# A nanobody against an ArsR-type helix-turn-helix protein

The site on this target, an HTH arsR-type domain-containing protein from candidate division NC10, mixes nonpolar side chains with acidic and basic ones across helices, strands and loops. A binder must cover the greasy parts without stranding nearby charges away from water. The structures here are models, and every verdict of stronger, weaker or unchanged binding comes from calculation rather than experiment.

Target sequence: MKDMIRLLDALTNPTRMRLVRLLLREELCVCELVDALRTPQYKVSRHLSRLRNIGLVEARRNGRWMYYGIGRRVGLEGFHQDLLKVIDVHLNGSPEVRKDEIRLSRRLTMRRAGHCVVGKTCC

Starting nanobody: EVQLVESGGGTVQPGGSLRLSCEVSGTLFNYLGVGWDRQAPGKQRELVATINFLGYEKYADSVKGRFAISRDKDKNTVYLEMNNLKPEDTAVYYCDVSKSMFRGGEEYRSWGQGTQVTVSS

Predicted structure:
């Protein structure tokens, strides 16, 4: 019961919902999320920290960048998987999410050999 | 402990088709992603196709439109339909599953032993 409530509470924020939606498809660095969401880095980082604390996302450092993805706890928890499926379905038609995805798709074309672009514009 | 058994490889002529299968011990719903890699002689291992727990598919540019990945949770099996095969597709094909979606996945991925696909006239 407590873990389900904490998960739901973490998702009662529009920005965290959009962050999760983008991470359902790809591992992303903070700079890519900042650009896709048009949201300041400090806010994105704070929201990611909260999602990480409940196990919905995981982080891994690769060089100078921190990459985020759906956490392995989701693979262990049927409720987490079911909730993410519901979110995926009901956000598919959202105009705001579509704009996020277009911006992300454009930003991902900048990657070199599959890695986040190194530079001052990222974190 | 997870075990992966690839099958369906073989020799075909250019333009031919093959269907690869990968039977996974346990259940596929415990994995965030499943996929196929390949390694040709003298080349680095490359991603061919993936499908995640939500059904989102990704393909290498070299196989897009010709290959299709799918899975059957009831049979704990992952498939790769390969059509219009070219000599460049000759490689050992490996199935993998992952409990993490992170790049490099080797820390949390399991691999099969591979199945040979040969495309020659």
């Amino acid at each position: 019961m407590k873990d389900m409530i904490r998960l739901l509470d973490a998702l009662t924020n529009p920005t965290r919902m959009r962050l999760v939606r983008l991470l359902l498809r790809e591992e992303l660095c903070v700079c890519e999320l900042v650009d896709a969401l048009r949201t300041p880095q400090y806010k994105v980082s704070r929201h990611l920290s909260r999602l990480r604390n409940i196990g919905l996302v995981e982080a891994r450092r690769n060089g100078r960048w921190m990459y985020y993805g759906i956490g392995r706890r989701v693979g262990l928890e049927g409720f987490h998987q079911d909730l993410l499926k519901v979110i995926d379905v009901h956000l598919n038609g959202s105009p705001e999410v579509r704009k996020d995805e277009i911006r992300l798709s454009r930003r991902l074309t900048m990657r070199r050999a599959g890695h986040c672009v190194v530079g001052k514009t990222c974190c | 402990e997870v075990q992966l058994v690839e099958s369906g490889g073989g020799t075909v002529q250019p333009g031919g088709s093959l269907r690869l299968s990968c039977e996974v011990s346990g259940t596929l719903f415990n994995y965030l992603g499943v996929g196929w890699d390949r390694q040709a002689p003298g080349k680095q291992r490359e991603l061919v196709a993936t499908i995640n727990f939500l059904g989102y598919e990704k393909y290498a540019d070299s196989v897009k439109g010709r290959f299709a990945i799918s899975r059957d949770k009831d049979k704990n099996t992952v498939y790769l339909e390969m059509n219009n095969l070219k000599p460049e597709d000759t490689a050992v094909y490996y199935c993998d599953v992952s409990k993490s979606m992170f790049r490099g996945g080797e820390e949390y991925r399991s691999w099969g032993q591979g199945t040979q696909v040969t495309v020659s006239s």

Numbering runs sequentially along each chain, not by an antibody scheme. All mutations are in the nanobody, and each round is compared with the working design, the best so far.

## 1. Positions 52 and 108

Asn52 to Asp in CDR2 and Tyr108 to Asn in CDR3 leave predicted affinity about the same. Asn52 hydrogen bonds to the backbone of target Leu24, and Tyr108 lies against and hydrogen bonds to target Arg72. Both replacements only graze those partners, and the contacts do not explain why this costs so little. The starting nanobody remains the working design.

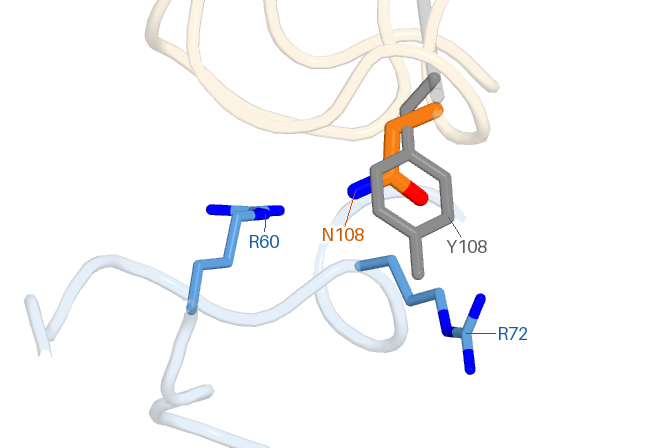
Tyr108 to Asn near target Arg60 and Arg72, with the old side chain gray, the new one orange and target residues blue. Throughout, dashed lines are the polar contacts of just the one model drawn; the description keeps to bonds found in a majority of the models.

## 2. Positions 101 and 105

Met101 to Phe and Gly105 to Ala, both in CDR3, give a far better predicted binder. Methionine touches only target Ile70, whereas the ring also covers Arg25, Glu26 and Gly69, and Ala105 adds contact with target Arg60. Elsewhere, binder Phe53 reaches target Ile70, Ser100 meets target Arg72, and Glu107 forms a salt bridge with target Arg60. Broader packing and a less flexible loop may both contribute. Both mutations are kept.

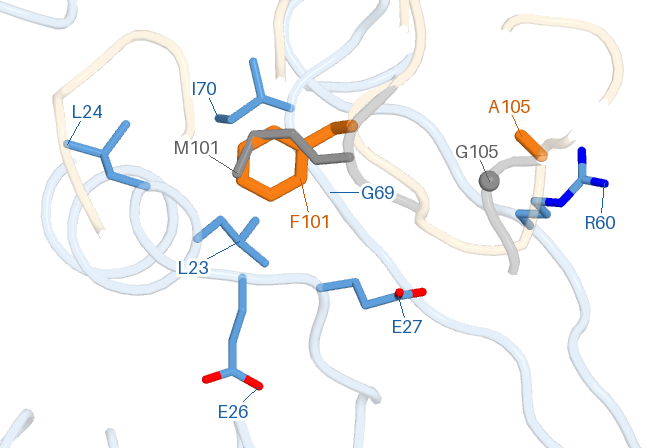
Met101 to Phe and Gly105 to Ala, with target residues including Leu24, Glu26, Arg60 and Ile70.

## 3. Position 54

With Leu54 to Val in CDR2, predicted affinity increases. Leucine touches target Leu24, Lys85 and Asp88, while valine retains only Lys85. However, binder Phe53 and Phe101 now both reach target Leu24, and Phe101 trades target Arg25 for Leu23. The shorter side chain plausibly lets the rings settle onto this nonpolar helical patch. Val54 joins the working design.

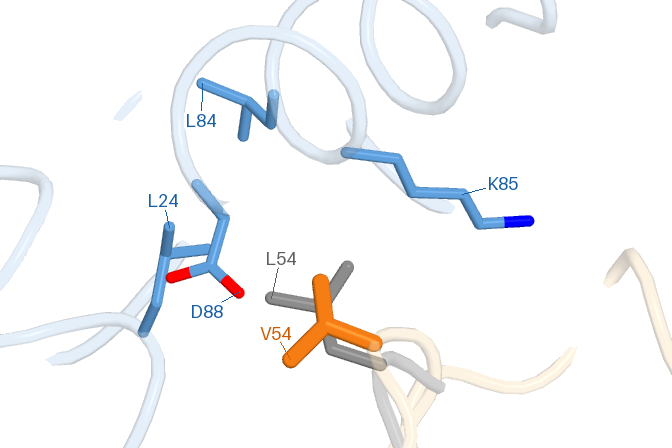
Leu54 to Val among target Leu24, Leu84, Lys85 and Asp88.

## 4. Positions 102 and 105

Phe102 to Leu with Ala105 to Val ranks far worse. In CDR3, Phe102 spans target Glu27 and the strand residues Glu58 to Arg60 and Tyr67 to Gly69. Leucine retains only Glu58, Ala59 and Tyr68, and Val105 hardly reaches target Arg60. Reduced coverage of the strands is a likely cause, though either mutation could contribute. Neither is kept.

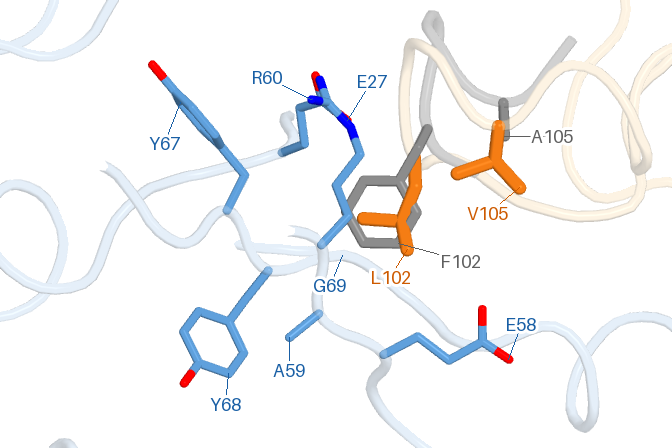
Phe102 to Leu and Ala105 to Val beside target Glu27, Glu58 to Arg60 and Tyr67 to Gly69.

## 5. Positions 54, 99 and 105

The combination of Val54 to Thr, Lys99 to Ile and Ala105 to Lys underperforms by a wide margin in silico. Thr54 shifts from target Lys85 to Asp88, and Ile99 in CDR3 gains contact with target Arg72. Lys105 sets a positive charge against target Arg60, which may be repulsive. Binder Phe53 also loses target Ile70, and Phe101 loses Leu23 and Glu26. All three are discarded.

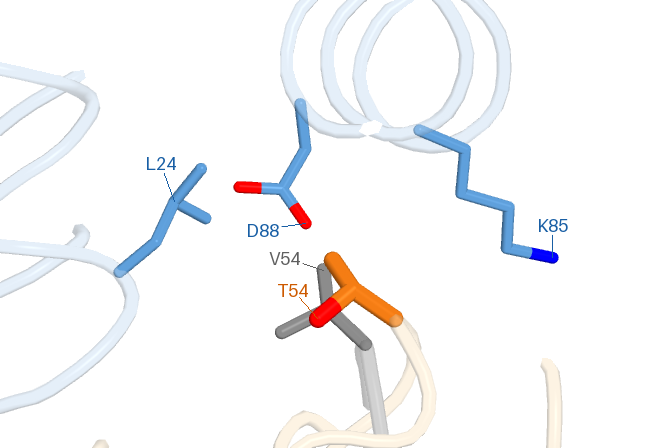
Val54 to Thr near target Leu24, Lys85 and Asp88.

## 6. Positions 100, 102 and 104

After Ser100 to Gly, Phe102 to Asn and Gly104 to Ser in CDR3, predicted affinity decreases sharply. Gly100 loses target Arg72, and the small, polar Asn102 leaves the strands, merely brushing target Leu24 and Glu27. Ser104 gains a hydrogen bond to target Glu27, apparently too little to offset the lost packing. The working design stands.

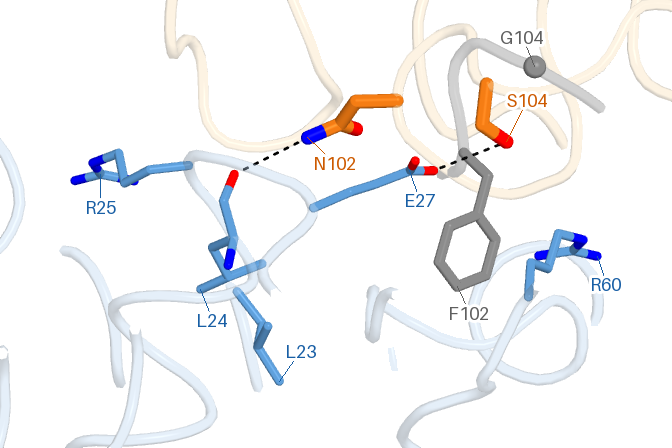
Phe102 to Asn and Gly104 to Ser near target Leu24, Glu27 and Arg60, with the old binder superimposed on the new pose.

## 7. Positions 100, 101 and 102

Ser100 to Glu, Phe101 to Tyr and Phe102 to Glu produce a much poorer predicted binder. The model cannot place this variant reliably, so its contacts are unknown. Adding acids to a loop that sits near target Glu26, Glu27 and Glu58 could be unfavorable, as could losing the ring at 102. None is retained.

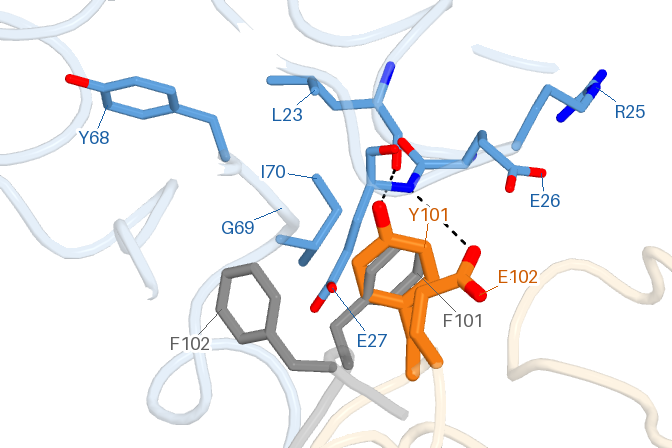
Phe101 to Tyr and Phe102 to Glu, with target residues including Glu26, Glu27, Tyr68 and Ile70.

## 8. Positions 28, 29 and 104

A variant with Leu28 to Ile and Phe29 to Asn in CDR1, plus Gly104 to Ser, scores above the working design. Position 28 makes no stable target contact either way, and position 29 keeps its backbone hydrogen bond to target Gln81. Where Gly104 only skims target Arg60, serine hydrogen bonds to it and touches target Asn62. That is the most visible gain, although its effect is not isolated. All three carry forward.

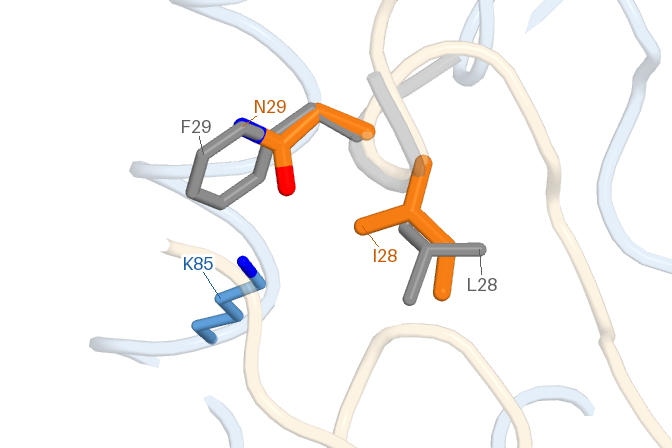
Phe29 to Asn and Leu28 to Ile, shown with target Lys85.

## 9. Position 102

Phe102 to His, on its own, ranks far worse. Histidine touches and hydrogen bonds to target Glu27 and Arg60, but gives up Glu58, Ala59 and Tyr67 to Gly69. Binder Phe101 also loses target Leu23 and Glu26. This suggests that broad nonpolar coverage of the strands is worth more than polar bonds at their edge. Phe102 stays.

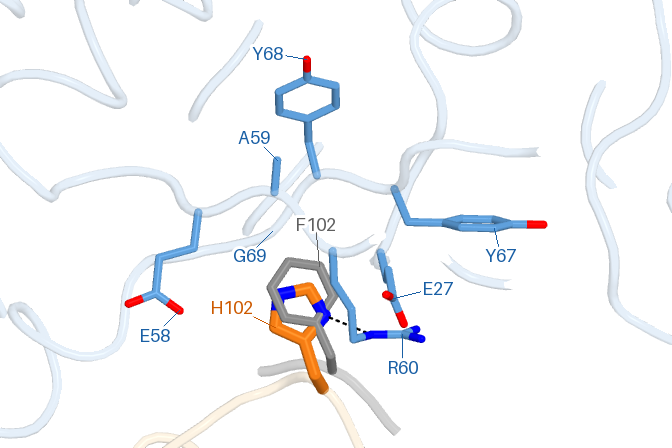
Phe102 to His beside target Glu27, Glu58 to Arg60 and Tyr67 to Gly69.

## 10. Position 103

Predicted affinity decreases with Arg103 to Pro in CDR3. In the working design, the Arg103 backbone hydrogen bonds to target Glu27, whereas proline only rests against that residue. Proline lacks a backbone NH and restricts loop shape, either of which could explain the loss, as could removing a positive charge near the acid. Arg103 is retained.

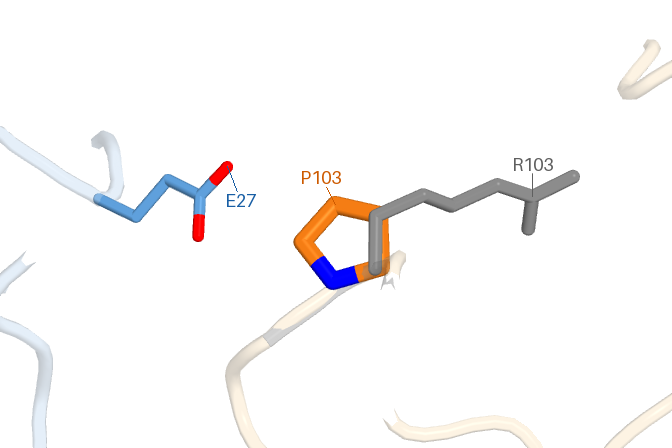
Arg103 to Pro next to target Glu27.

## 11. Positions 105 and 108

Ala105 to Tyr and Tyr108 to Glu together score far below the working design. Tyr105 still touches target Arg60, but neighboring Ser104 loses target Asn62, hinting at crowding. Glu108 replaces the tyrosine's packing and hydrogen bond with a salt bridge to target Arg72. The new charge pair does not rescue the variant, and both mutations are dropped.

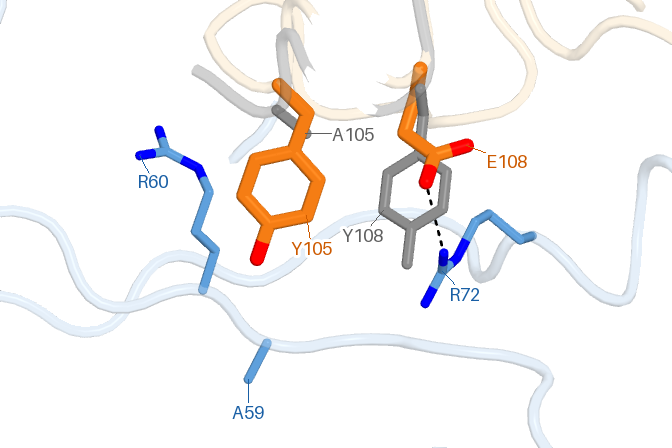
Ala105 to Tyr and Tyr108 to Glu with target Ala59, Arg60 and Arg72.

## 12. Positions 33, 56 and 99

Gly33 to Leu in CDR1, Tyr56 to Phe in CDR2 and Lys99 to Leu outperform the working design in silico. Phe56 stays against target Arg25 but loses Leu24 and the hydroxyl's bonds to Arg25 and Asp88. Position 33 still has no lasting target contact, and position 99 remains at the fringe of target Arg72. The contacts do not explain the gain, though removing a positive charge near that arginine might help. All three are adopted.

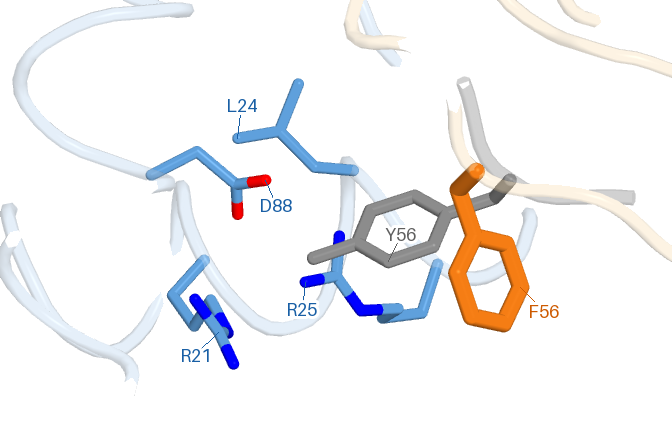
Tyr56 to Phe near target Arg21, Leu24, Arg25 and Asp88.

## 13. Positions 56, 103 and 108

Phe56 to Tyr, Arg103 to Tyr and Tyr108 to Asn yield a poorer predicted binder. Tyr56 regains target Leu24 and a hydrogen bond to Asp88, and Tyr103 preserves the backbone bond to target Glu27. Asn108 largely lets go of target Arg72, but it did so in round 1 with no net penalty, so the cause is uncertain. The working design is unchanged.

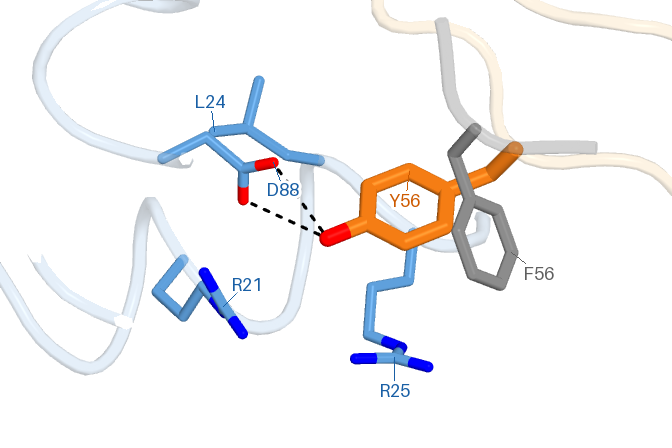
Phe56 to Tyr near target Arg21, Leu24, Arg25 and Asp88.

## 14. Positions 99 and 107

With Leu99 to Ile and Glu107 to Leu in CDR3, the design ranks far worse. Position 99 stays marginal to target Arg72. Leu107 abolishes the salt bridge to target Arg60 without a replacement contact, and binder Ser104 loses target Asn62. The missing charge pair is the likelier cause. Neither mutation is kept.

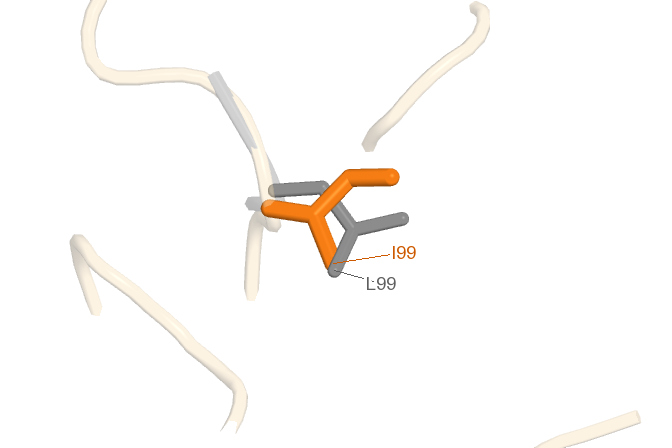
Leu99 to Ile, with no target residue close enough to be drawn.

## 15. Positions 54, 56 and 102

Val54 to Leu, Phe56 to Ile and Phe102 to Leu cause a large decrease in predicted affinity. Leu54 adds target Asp88, Ile56 keeps target Arg25, and Leu102 holds the strands but loses target Glu27. Binder Phe53, Ser100 and Ser104 respectively lose target Ile70, Arg72 and the hydrogen bond to Arg60. Similar contacts at the mutated positions may thus mask a looser overall fit. The set is rejected.

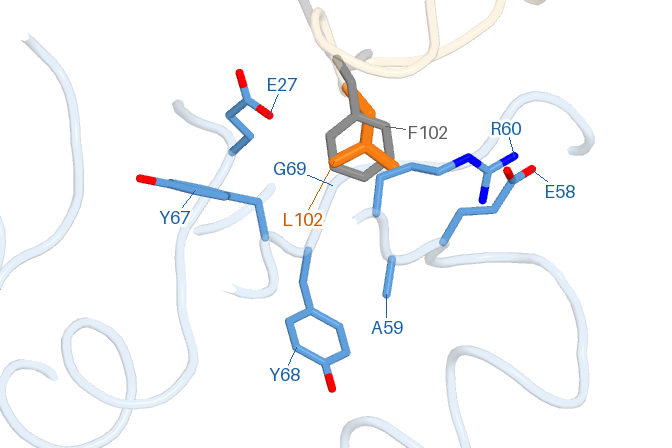
Phe102 to Leu beside target Glu27, Glu58 to Arg60 and Tyr67 to Gly69.

## What the predictions favor

The best design emerges from round 12 and combines the mutations of rounds 2, 3, 8 and 12. It is a far better predicted binder than the start, with a confidently modelled interface.

Final nanobody: EVQLVESGGGTVQPGGSLRLSCEVSGTINNYLLVGWDRQAPGKQRELVATINFVGFEKYADSVKGRFAISRDKDKNTVYLEMNNLKPEDTAVYYCDVSLSFFRSAEEYRSWGQGTQVTVSS

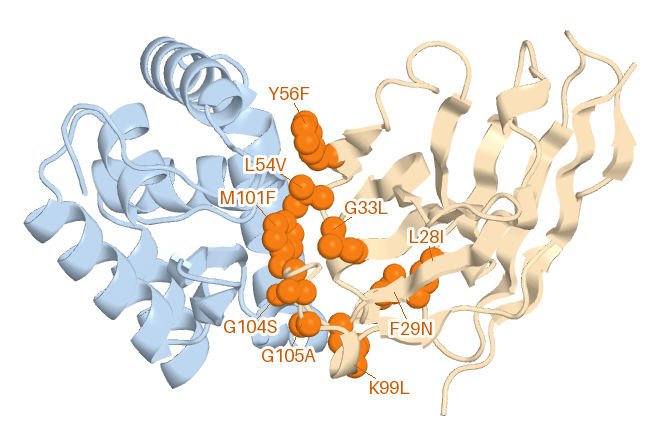
The final complex, with the target pale blue, the binder pale orange and side chains that differ from the start as orange spheres.

The predictions favor a phenylalanine-rich interface. Binder Phe102 covers the target's strands, while Phe53 and Phe101 share target Leu24 and Ile70. Beside them, compact valine at 54 is preferred to leucine.

Around this core, the models favor an acid at 107, serine at 104 and alanine at 105, all facing target Arg60, although none is tested alone. Binder position 103 appears to need a backbone able to bond to target Glu27. Tyr108 against target Arg72 is retained with less certain benefit, and the hydroxyl at binder position 56 seems dispensable.

The changes to avoid are those accompanying predicted losses: polar or aliphatic replacements for Phe102, proline at 103, residues larger than alanine at 105, and removal of the acid at 107.